Client: My target is the type I-E CRISPR-associated protein Cse2/CasB: MSKELYQVTARIIFKLGTRLELSETKAILSRLRNSIGRDVSETVSIWPLVFEEVPLEYLSTSGTPTYQENAILAALQLYALHQQGRSESVHESPGNSVGKALHNIRDLNNTALDRRFNALITSGNFKELTTHLRHLISILKQEKGTKIDYAKLAEDFYWYQMSPESANRMRMRWGQDYYFYQEKEKEGEKDAE

My starting design is a 63-residue minibinder: NDDDENDTPEELREKYKLLDVIIDLSDPMGPEEFAELIALLVGAGTSKRIISIAIEFYFIMHA

Co-folded model of the target and the binder:
Amino acid sequence: MSKELYQVTARIIFKLGTRLELSETKAILSRLRNSIGRDVSETVSIWPLVFEEVPLEYLSTSGTPTYQENAILAALQLYALHQQGRSESVHESPGNSVGKALHNIRDLNNTALDRRFNALITSGNFKELTTHLRHLISILKQEKGTKIDYAKLAEDFYWYQMSPESANRMRMRWGQDYYFYQEKEKEGEKDAE
Amino acid sequence: NDDDENDTPEELREKYKLLDVIIDLSDPMGPEEFAELIALLVGAGTSKRIISIAIEFYFIMHA
């Protein structure tokens, strides 16, 4: 399930990210940004533009959004927020978790980011989680080189919603990446050795 | 035409429609069948940019 969700989300974002110069792509991204904080049912105007790639089994049959719908929409909204003002895509698949991306901008002389991150991982529900992450993305987007795997983020959002146990595992991974990530020699750079 | 640098927005949209078709066709393909598809597209004069994007996407989705 989550791997398929990853692929669906990656397909959507990859198509957007390769077409950033087109006015219809810019319009989609603007609508996504302006929909932040609204639930899936209130975002009907962007469904035809974005979700044609979404398998029918992800779509709600009850009128209540599915966990997949919530996860994909939230990830796309945050991608659009981060992408604003950039000509190069801020998405990378495979790429960094949120925890690792925020680790890369930590300032050990300034604990404000740590406090915001701690508020993120102690969120009590999905709406709180996405609200805190929106603020952190607004900070992170000021760094030009930072990329996030937004398909991985959609997977993380899906698991956050599934059970308290899977939410705790997701928080632990984000926390480990943020506080204790040790940069290994990158695989793509081993040729220099 | 292999010079995407001078494409109008309309020309880019047509190339991206083709890219979408390539992406959809490649979804069930293994690497050998995909390589055959790419060879046909190169022979047909498909934009080098579109070919490069399709290859990148294929490996992301089939990793």
């Amino acid at each position: 399930m989550s791997k398929e969700l990853y692929q669906v989300t990656a397909r959507i974002i990859f198509k957007l990210g390769t077409r950033l110069e087109l006015s219809e792509t810019k319009a989609i991204l603007s609508r996504l940004r302006n929909s932040i904080g609204r639930d899936v049912s209130e975002t009907v105007s962007i469904w035809p533009l974005v979700f044609e790639e979404v398998p029918l089994e992800y779509l709600s049959t009850s009128g209540t959004p599915t966990y997949q719908e919530n996860a994909i929409l939230a990830a796309l909204q945050l991608y659009a927020l981060h992408q604003q003002g950039r000509s190069e895509s801020v998405h990378e698949s495979p790429g960094n978790s949120v925890g690792k991306a925020l680790h890369n901008i930590r300032d050990l002389n300034n604990t404000a980011l740590d406090r915001r991150f701690n508020a993120l991982i102690t969120s009590g529900n999905f709406k709180e989680l996405t609200t805190h992450l929106r603020h952190l993305i607004s900070i992170l987007k000021q760094e030009k080189g930072t990329k996030i795997d937004y398909a991985k983020l959609a997977e993380d959002f899906y698991w956050y919603q599934m059970s308290p146990e899977s939410a705790n595992r997701m928080r632990m991974r984000w926390g480990q990446d943020y506080y204790f990530y040790q940069e290994k020699e990158k695989e793509g750079e081993k040729d220099a050795e | 035409n292999d010079d995407d640098e001078n494409d109008t927005p309309e020309e880019l949209r047509e190339k991206y429609k083709l890219l979408d078709v390539i992406i959809d066709l490649s979804d069930p393909m293994g690497p050998e069948e995909f390589a055959e598809l790419i060879a046909l597209l190169v022979g047909a004069g498909t934009s080098k940019r579109i070919i490069s994007i399709a290859i990148e996407f294929y490996f992301i989705m089939h990793a």

Where do they meet?

Consultant: Mainly along target residues Q7 to E24. Binder helix 1 sets acidic side chains against target R11, K15 and R19, while helix 3 covers target F14. All structures and binding effects here are predictions, and none is measured. Each variant mutates the best binder so far, the parent, and is compared with it.

Client: What does D20Y+R49Y do?

Consultant: Predicted affinity decreases sharply. In the parent, D20 forms salt bridges with target K15 and R19, while R49 pairs with target E21 and hydrogen-bonds to the target's T18 backbone. The variant has no reliable pose, but losing both complementary charges is a plausible cause.

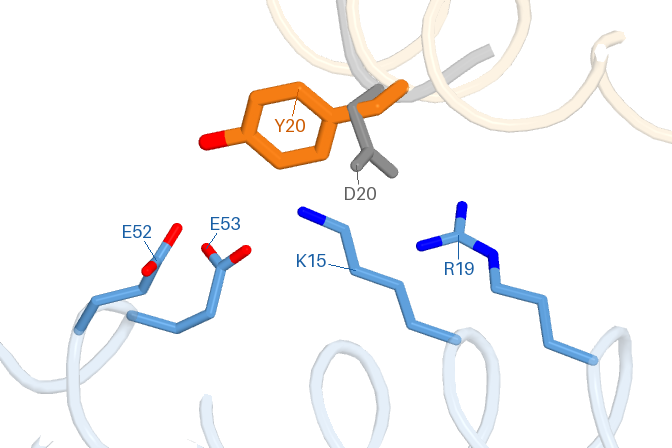
D20Y is overlaid on the parent's pose near target K15, R19, E52 and E53, with the old side chain gray, the new one orange and target residues blue. Throughout, dashed lines are the polar contacts of just the one model drawn; the text follows the consensus of the predictions, so the two can differ.

Client: And R13Y+I23L?

Consultant: The pair is predicted to weaken binding. Binder R13 forms a salt bridge with target E24 that tyrosine cannot replace, while I23 only grazes target R11 and K15. The variant's placement is uncertain, and neither mutation can be blamed alone.

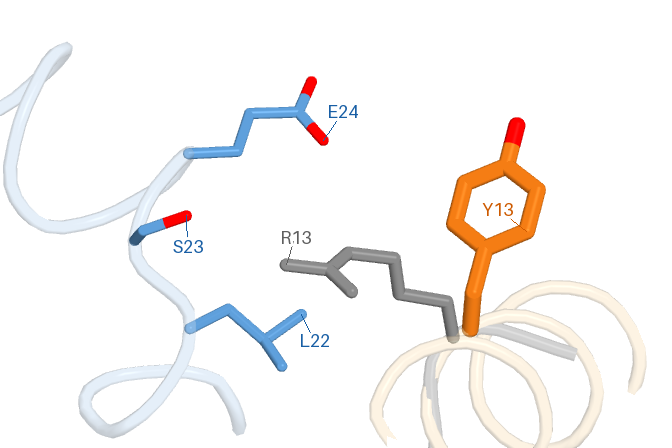
R13Y is shown with target L22, S23 and E24.

Client: How about D27F+I53T?

Consultant: Predicted affinity is about unchanged, so the parent stays. Binder position 27 trades a salt bridge with target R11 for a glancing contact with target Q7. Threonine still rests on target F14, as isoleucine does, and binder L12 picks up target L22.

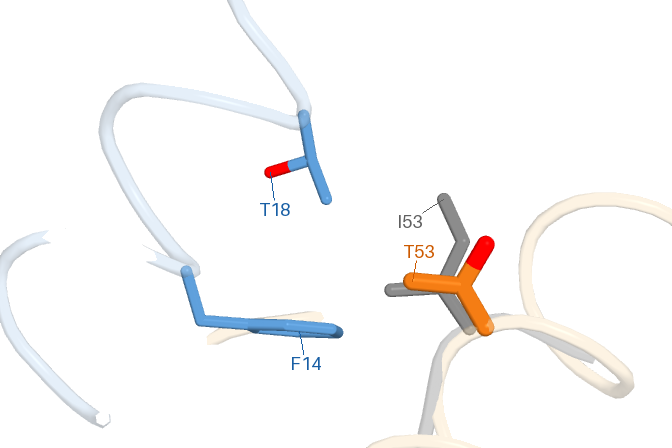
I53T is shown with target F14 and T18.

Client: What happens with F59R?

Consultant: Predicted affinity increases, and this becomes the parent. Neither side chain at this helix 3 position contacts the target steadily. Binder L12 gains target L22, and binder R49 loses its salt bridge to target E21, so the contacts leave the gain unexplained.

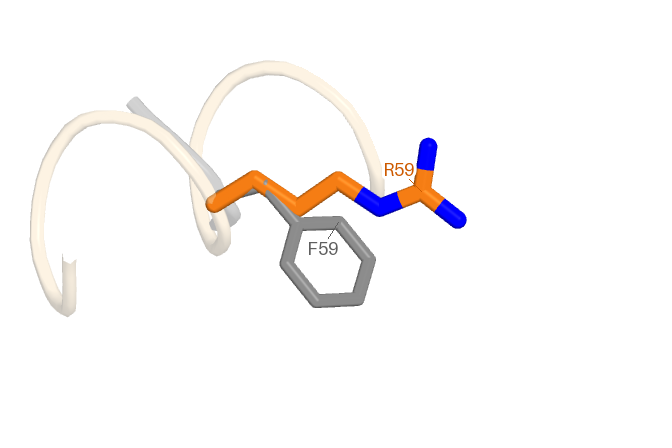
F59R is shown with no target residue close enough to draw.

Client: And I23M+I53D?

Consultant: This is predicted to strengthen binding greatly, and both mutations carry forward. Where isoleucine hardly reaches, M23 lies against target R11, F14 and K15, probably because its longer, flexible chain fits between the ring and the hydrocarbon stems of the basic residues. D53 keeps target F14 but loses target T18, and binder R49 regains its salt bridge. The pairing leaves each mutation's share open.

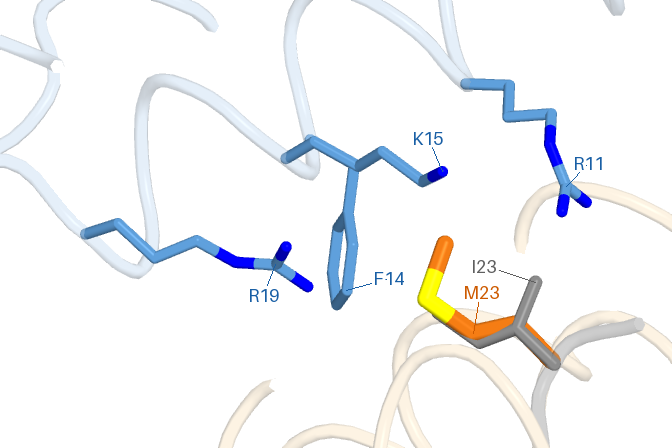
I23M is shown with target R11, F14, K15 and R19.

Client: What about Y16F+M23R?

Consultant: It is strongly disfavored by the calculation. In helix 1, F16 keeps tyrosine's packing but loses hydrogen bonds to target E21 and the T18 backbone. R23 gives up methionine's packing and, despite a salt bridge to target E53, puts positive charge beside target R11, which may repel it. Binder D20 also loses target K15.

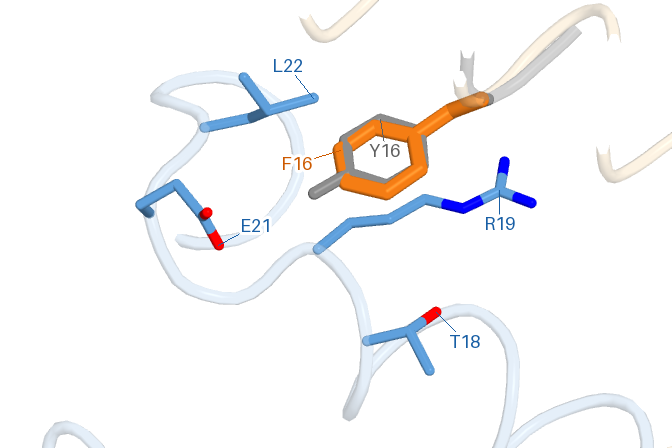
Y16F is shown with target T18, R19, E21 and L22.

Client: How does E56L fare?

Consultant: Predicted affinity decreases steeply. Binder E56 lies against target F14, but the variant adopts a different pose, with L56 just brushing target N110 and A112. Glutamate may help set the binder's orientation in a way that a hydrophobic replacement cannot.

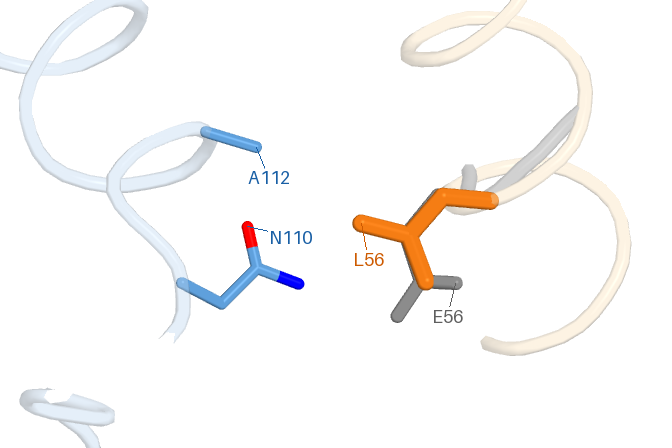
E56L is shown near target N110 and A112, with the old binder overlaid on the new pose.

Client: And D27F+P28D?

Consultant: Expected affinity hardly moves, and neither mutation is kept. Binder D27 has no steady contact in this parent, whereas F27 meets target Q7; loop position 28 stays unengaged. Binder M61 adds target A10 and R11, so extra contacts need not bring a predicted gain.

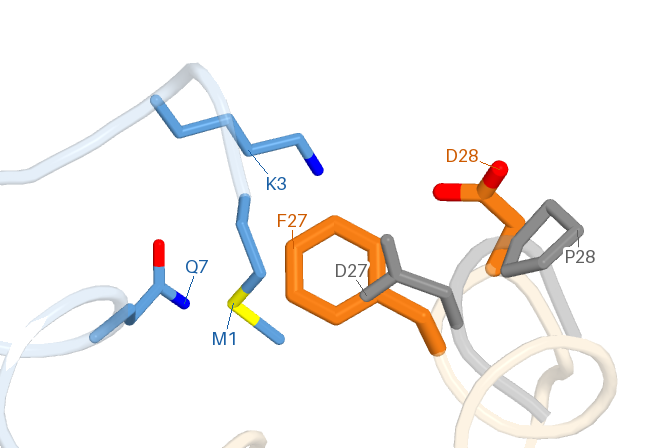
D27F+P28D is shown with target M1, K3 and Q7.

Client: What does Y16I do?

Consultant: Predicted binding stays about level, and the parent stands. I16 retains only target R19, losing tyrosine's other packing and its hydrogen bonds, which suggests those bonds are dispensable. Some contacts elsewhere also lapse, though binder L19 now reaches target T18 and may compensate.

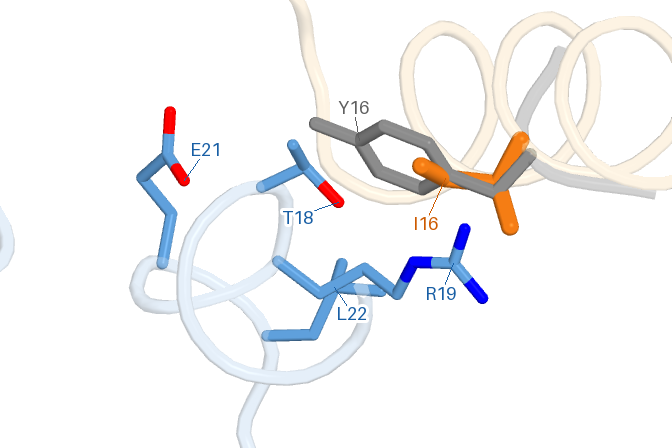
Y16I is shown with target T18, R19, E21 and L22.

Client: And M23S?

Consultant: It is expected to reduce affinity greatly. Serine holds none of methionine's contacts with target R11, F14 and K15, and binder I60 also slips off F14. This single mutation suggests that a short polar side chain cannot fill the space.

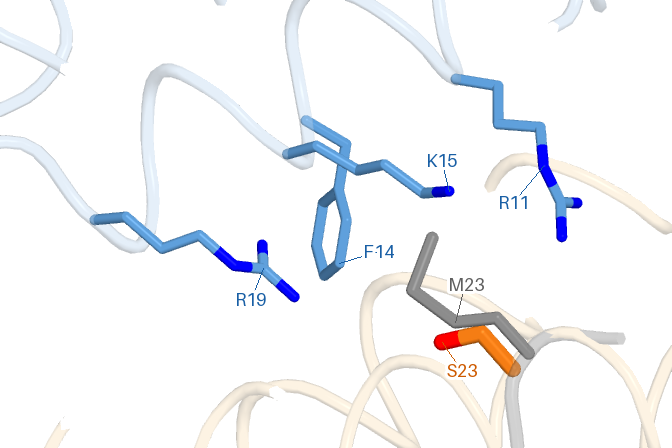
M23S is shown with target R11, F14, K15 and R19.

Client: How about E56D+M61Q?

Consultant: The pair is predicted to weaken binding substantially. The shorter D56 still touches target F14, but Q61 only skims target Q7, losing methionine's packing and backbone hydrogen bond. That may loosen the end of helix 3, although D56 could contribute too.

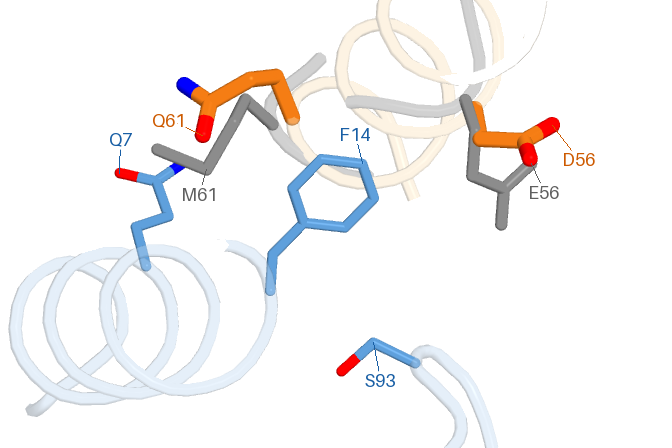
E56D+M61Q is shown with target Q7, F14 and S93.

Client: What comes of F57G+I60M?

Consultant: Predicted affinity decreases markedly. In the parent, F57 covers target R11 and F14, and I60 spans target F14 and S93. No dependable pose emerges for the variant. Glycine removes the ring and may destabilize the helix, but its effect is not separable from methionine's.

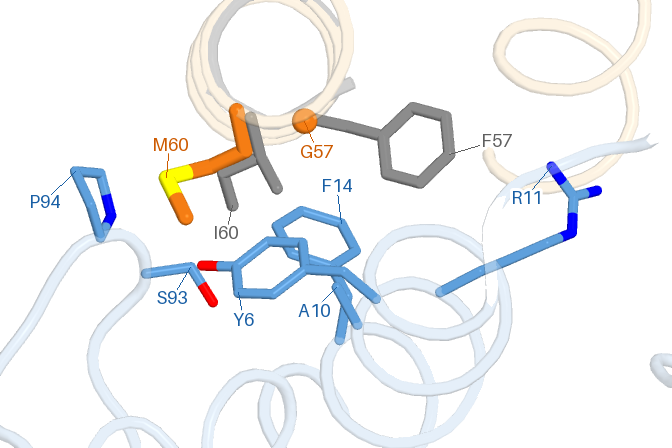
F57G+I60M is overlaid on the parent's pose near target A10, R11, F14 and S93.

Client: And D53S+I60F?

Consultant: The calculation strongly disfavors it. S53 makes only faint contact with target F14 and T18, while the bulkier F60 leaves F14 and sits against target Y6, A10 and S93. Poorer coverage of F14 from both positions may be the cause.

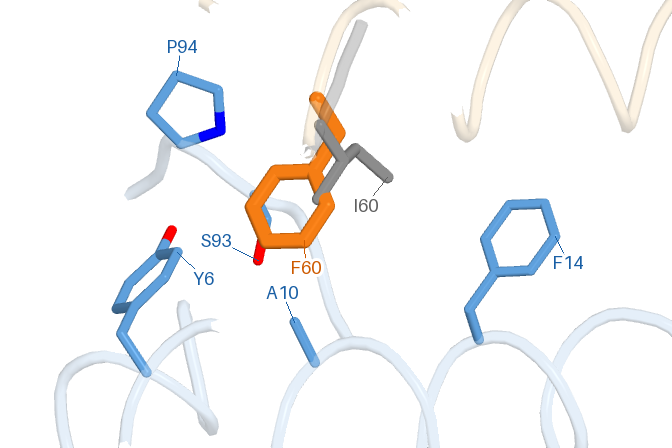
I60F is shown with target Y6, A10, F14, S93 and P94.

Client: What about I60V+M61W?

Consultant: This is expected to reduce affinity by a wide margin. The smaller V60 keeps target S93 but loses target F14. W61 lies against target Q7 and R11 without the backbone hydrogen bond to Q7. Either loss could matter.

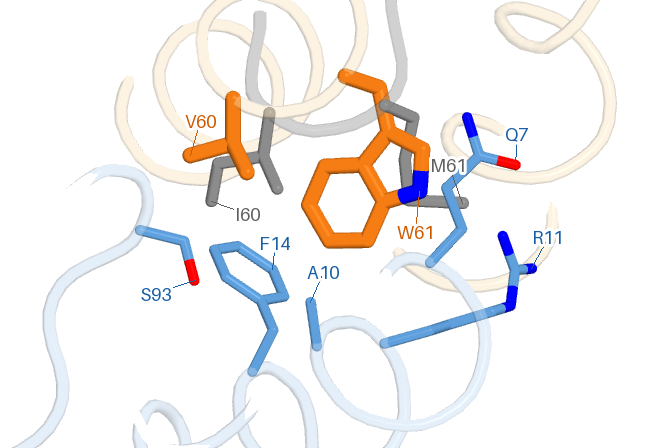
I60V+M61W is shown with target Q7, A10, R11, F14 and S93.

Client: How does D27G+A63Q fare?

Consultant: It is expected to enhance affinity and becomes the parent. Binder position 27 has no steady contact before or after. At the binder's tip, where alanine is unengaged, Q63 hydrogen-bonds to target Y6 and rests on target P94. Binder M61 also gains target A10 and R11. The added reach may help, though neither mutation is isolated.

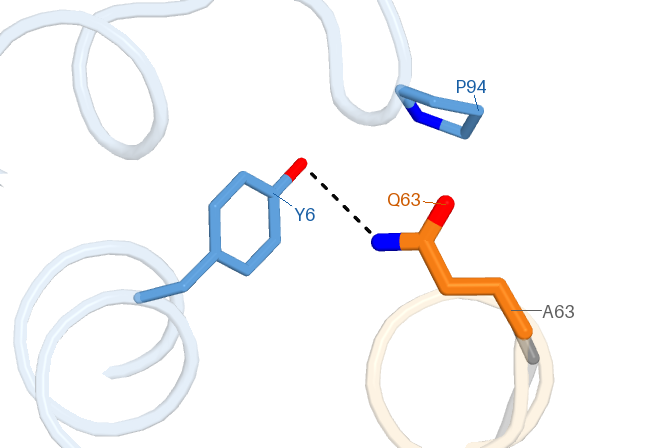
A63Q is shown with target Y6 and P94.

Client: And I60T?

Consultant: Predicted affinity decreases sharply. Threonine exchanges isoleucine's packing against target F14 and S93 for a hydrogen bond to the S93 backbone, while binder R59 loses its own bond there. A polar contact apparently cannot replace the hydrophobic fit.

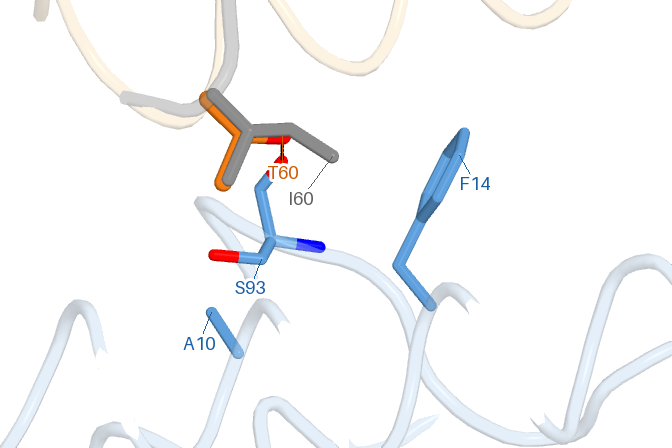
I60T is shown with target A10, F14 and S93.

Client: What does Y16F+F57Y do?

Consultant: It is favored by the calculation, and both mutations are kept. F16 sheds tyrosine's hydrogen bonds but still covers target T18, R19 and L22. Y57 preserves the ring's packing on target R11 and F14 and adds a hydrogen bond to R11, a possible but unisolated source of the gain. Binder D53 loses target F14.

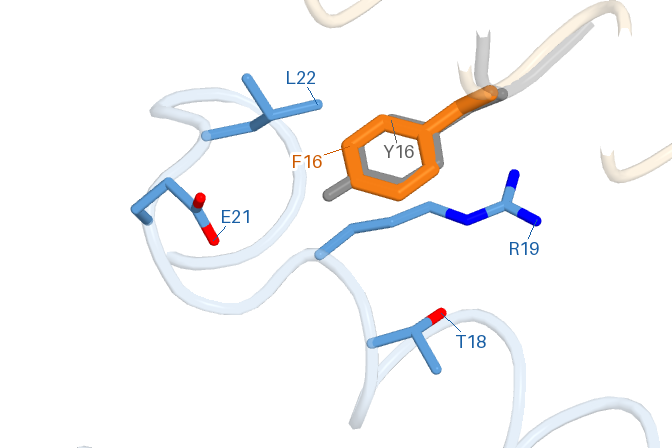
Y16F is shown with target T18, R19, E21 and L22.

Client: And D53I?

Consultant: This is predicted to weaken binding, so aspartate stays. Isoleucine touches target F14 and T18, where aspartate touches only T18. However, binder M23 loses F14 and binder R59 loses its bond to target S93, suggesting that isoleucine disturbs the fit elsewhere.

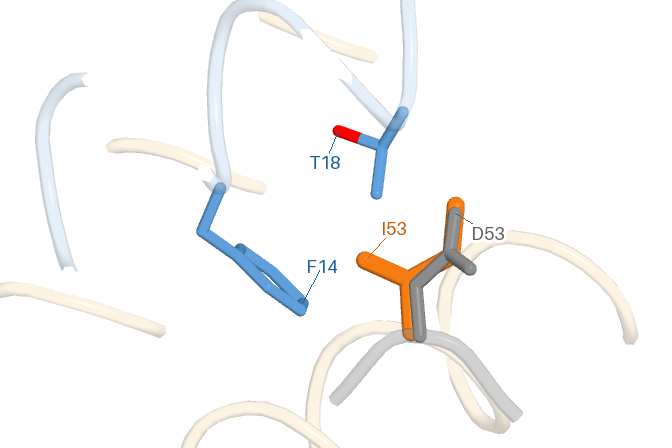
D53I is shown with target F14 and T18.

Client: Which design is best overall?

Consultant: The one carrying Y16F+I23M+D27G+I53D+F57Y+F59R+A63Q, with a confidently modelled interface and predicted binding far stronger than the start's: NDDDENDTPEELREKFKLLDVIMDLSGPMGPEEFAELIALLVGAGTSKRIISDAIEYYRIMHQ

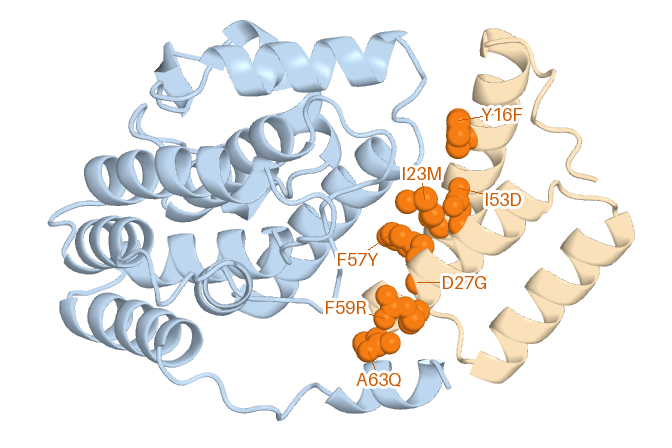
The final complex shows the target in pale blue and the binder in pale orange, with side chains that differ from the start as orange spheres.

Client: So what does this target want from a binder?

Consultant: The predictions favor close packing around target F14. The clearest cases are a long, flexible methionine at binder position 23 and a hydrophobic isoleucine at 60, with glutamate preferred over leucine at 56. Paired mutations also support an aromatic ring at 57, methionine at 61 and glutamine at 63. Around that core, the model favors complementary charges: binder D20 and D24 facing target K15, R19 and R11, and binder R13 and R49 facing target E24 and E21.

Binder position 16 accepts aromatic or branched hydrophobic side chains, 27 appears tolerant, and 53 does better with aspartate than isoleucine in the final setting. The predictions argue against small polar residues at 23 or 60 and, less directly, against positive charge at 23, resizing 60, glycine at 57 and stripping the charges from 13, 20 and 49.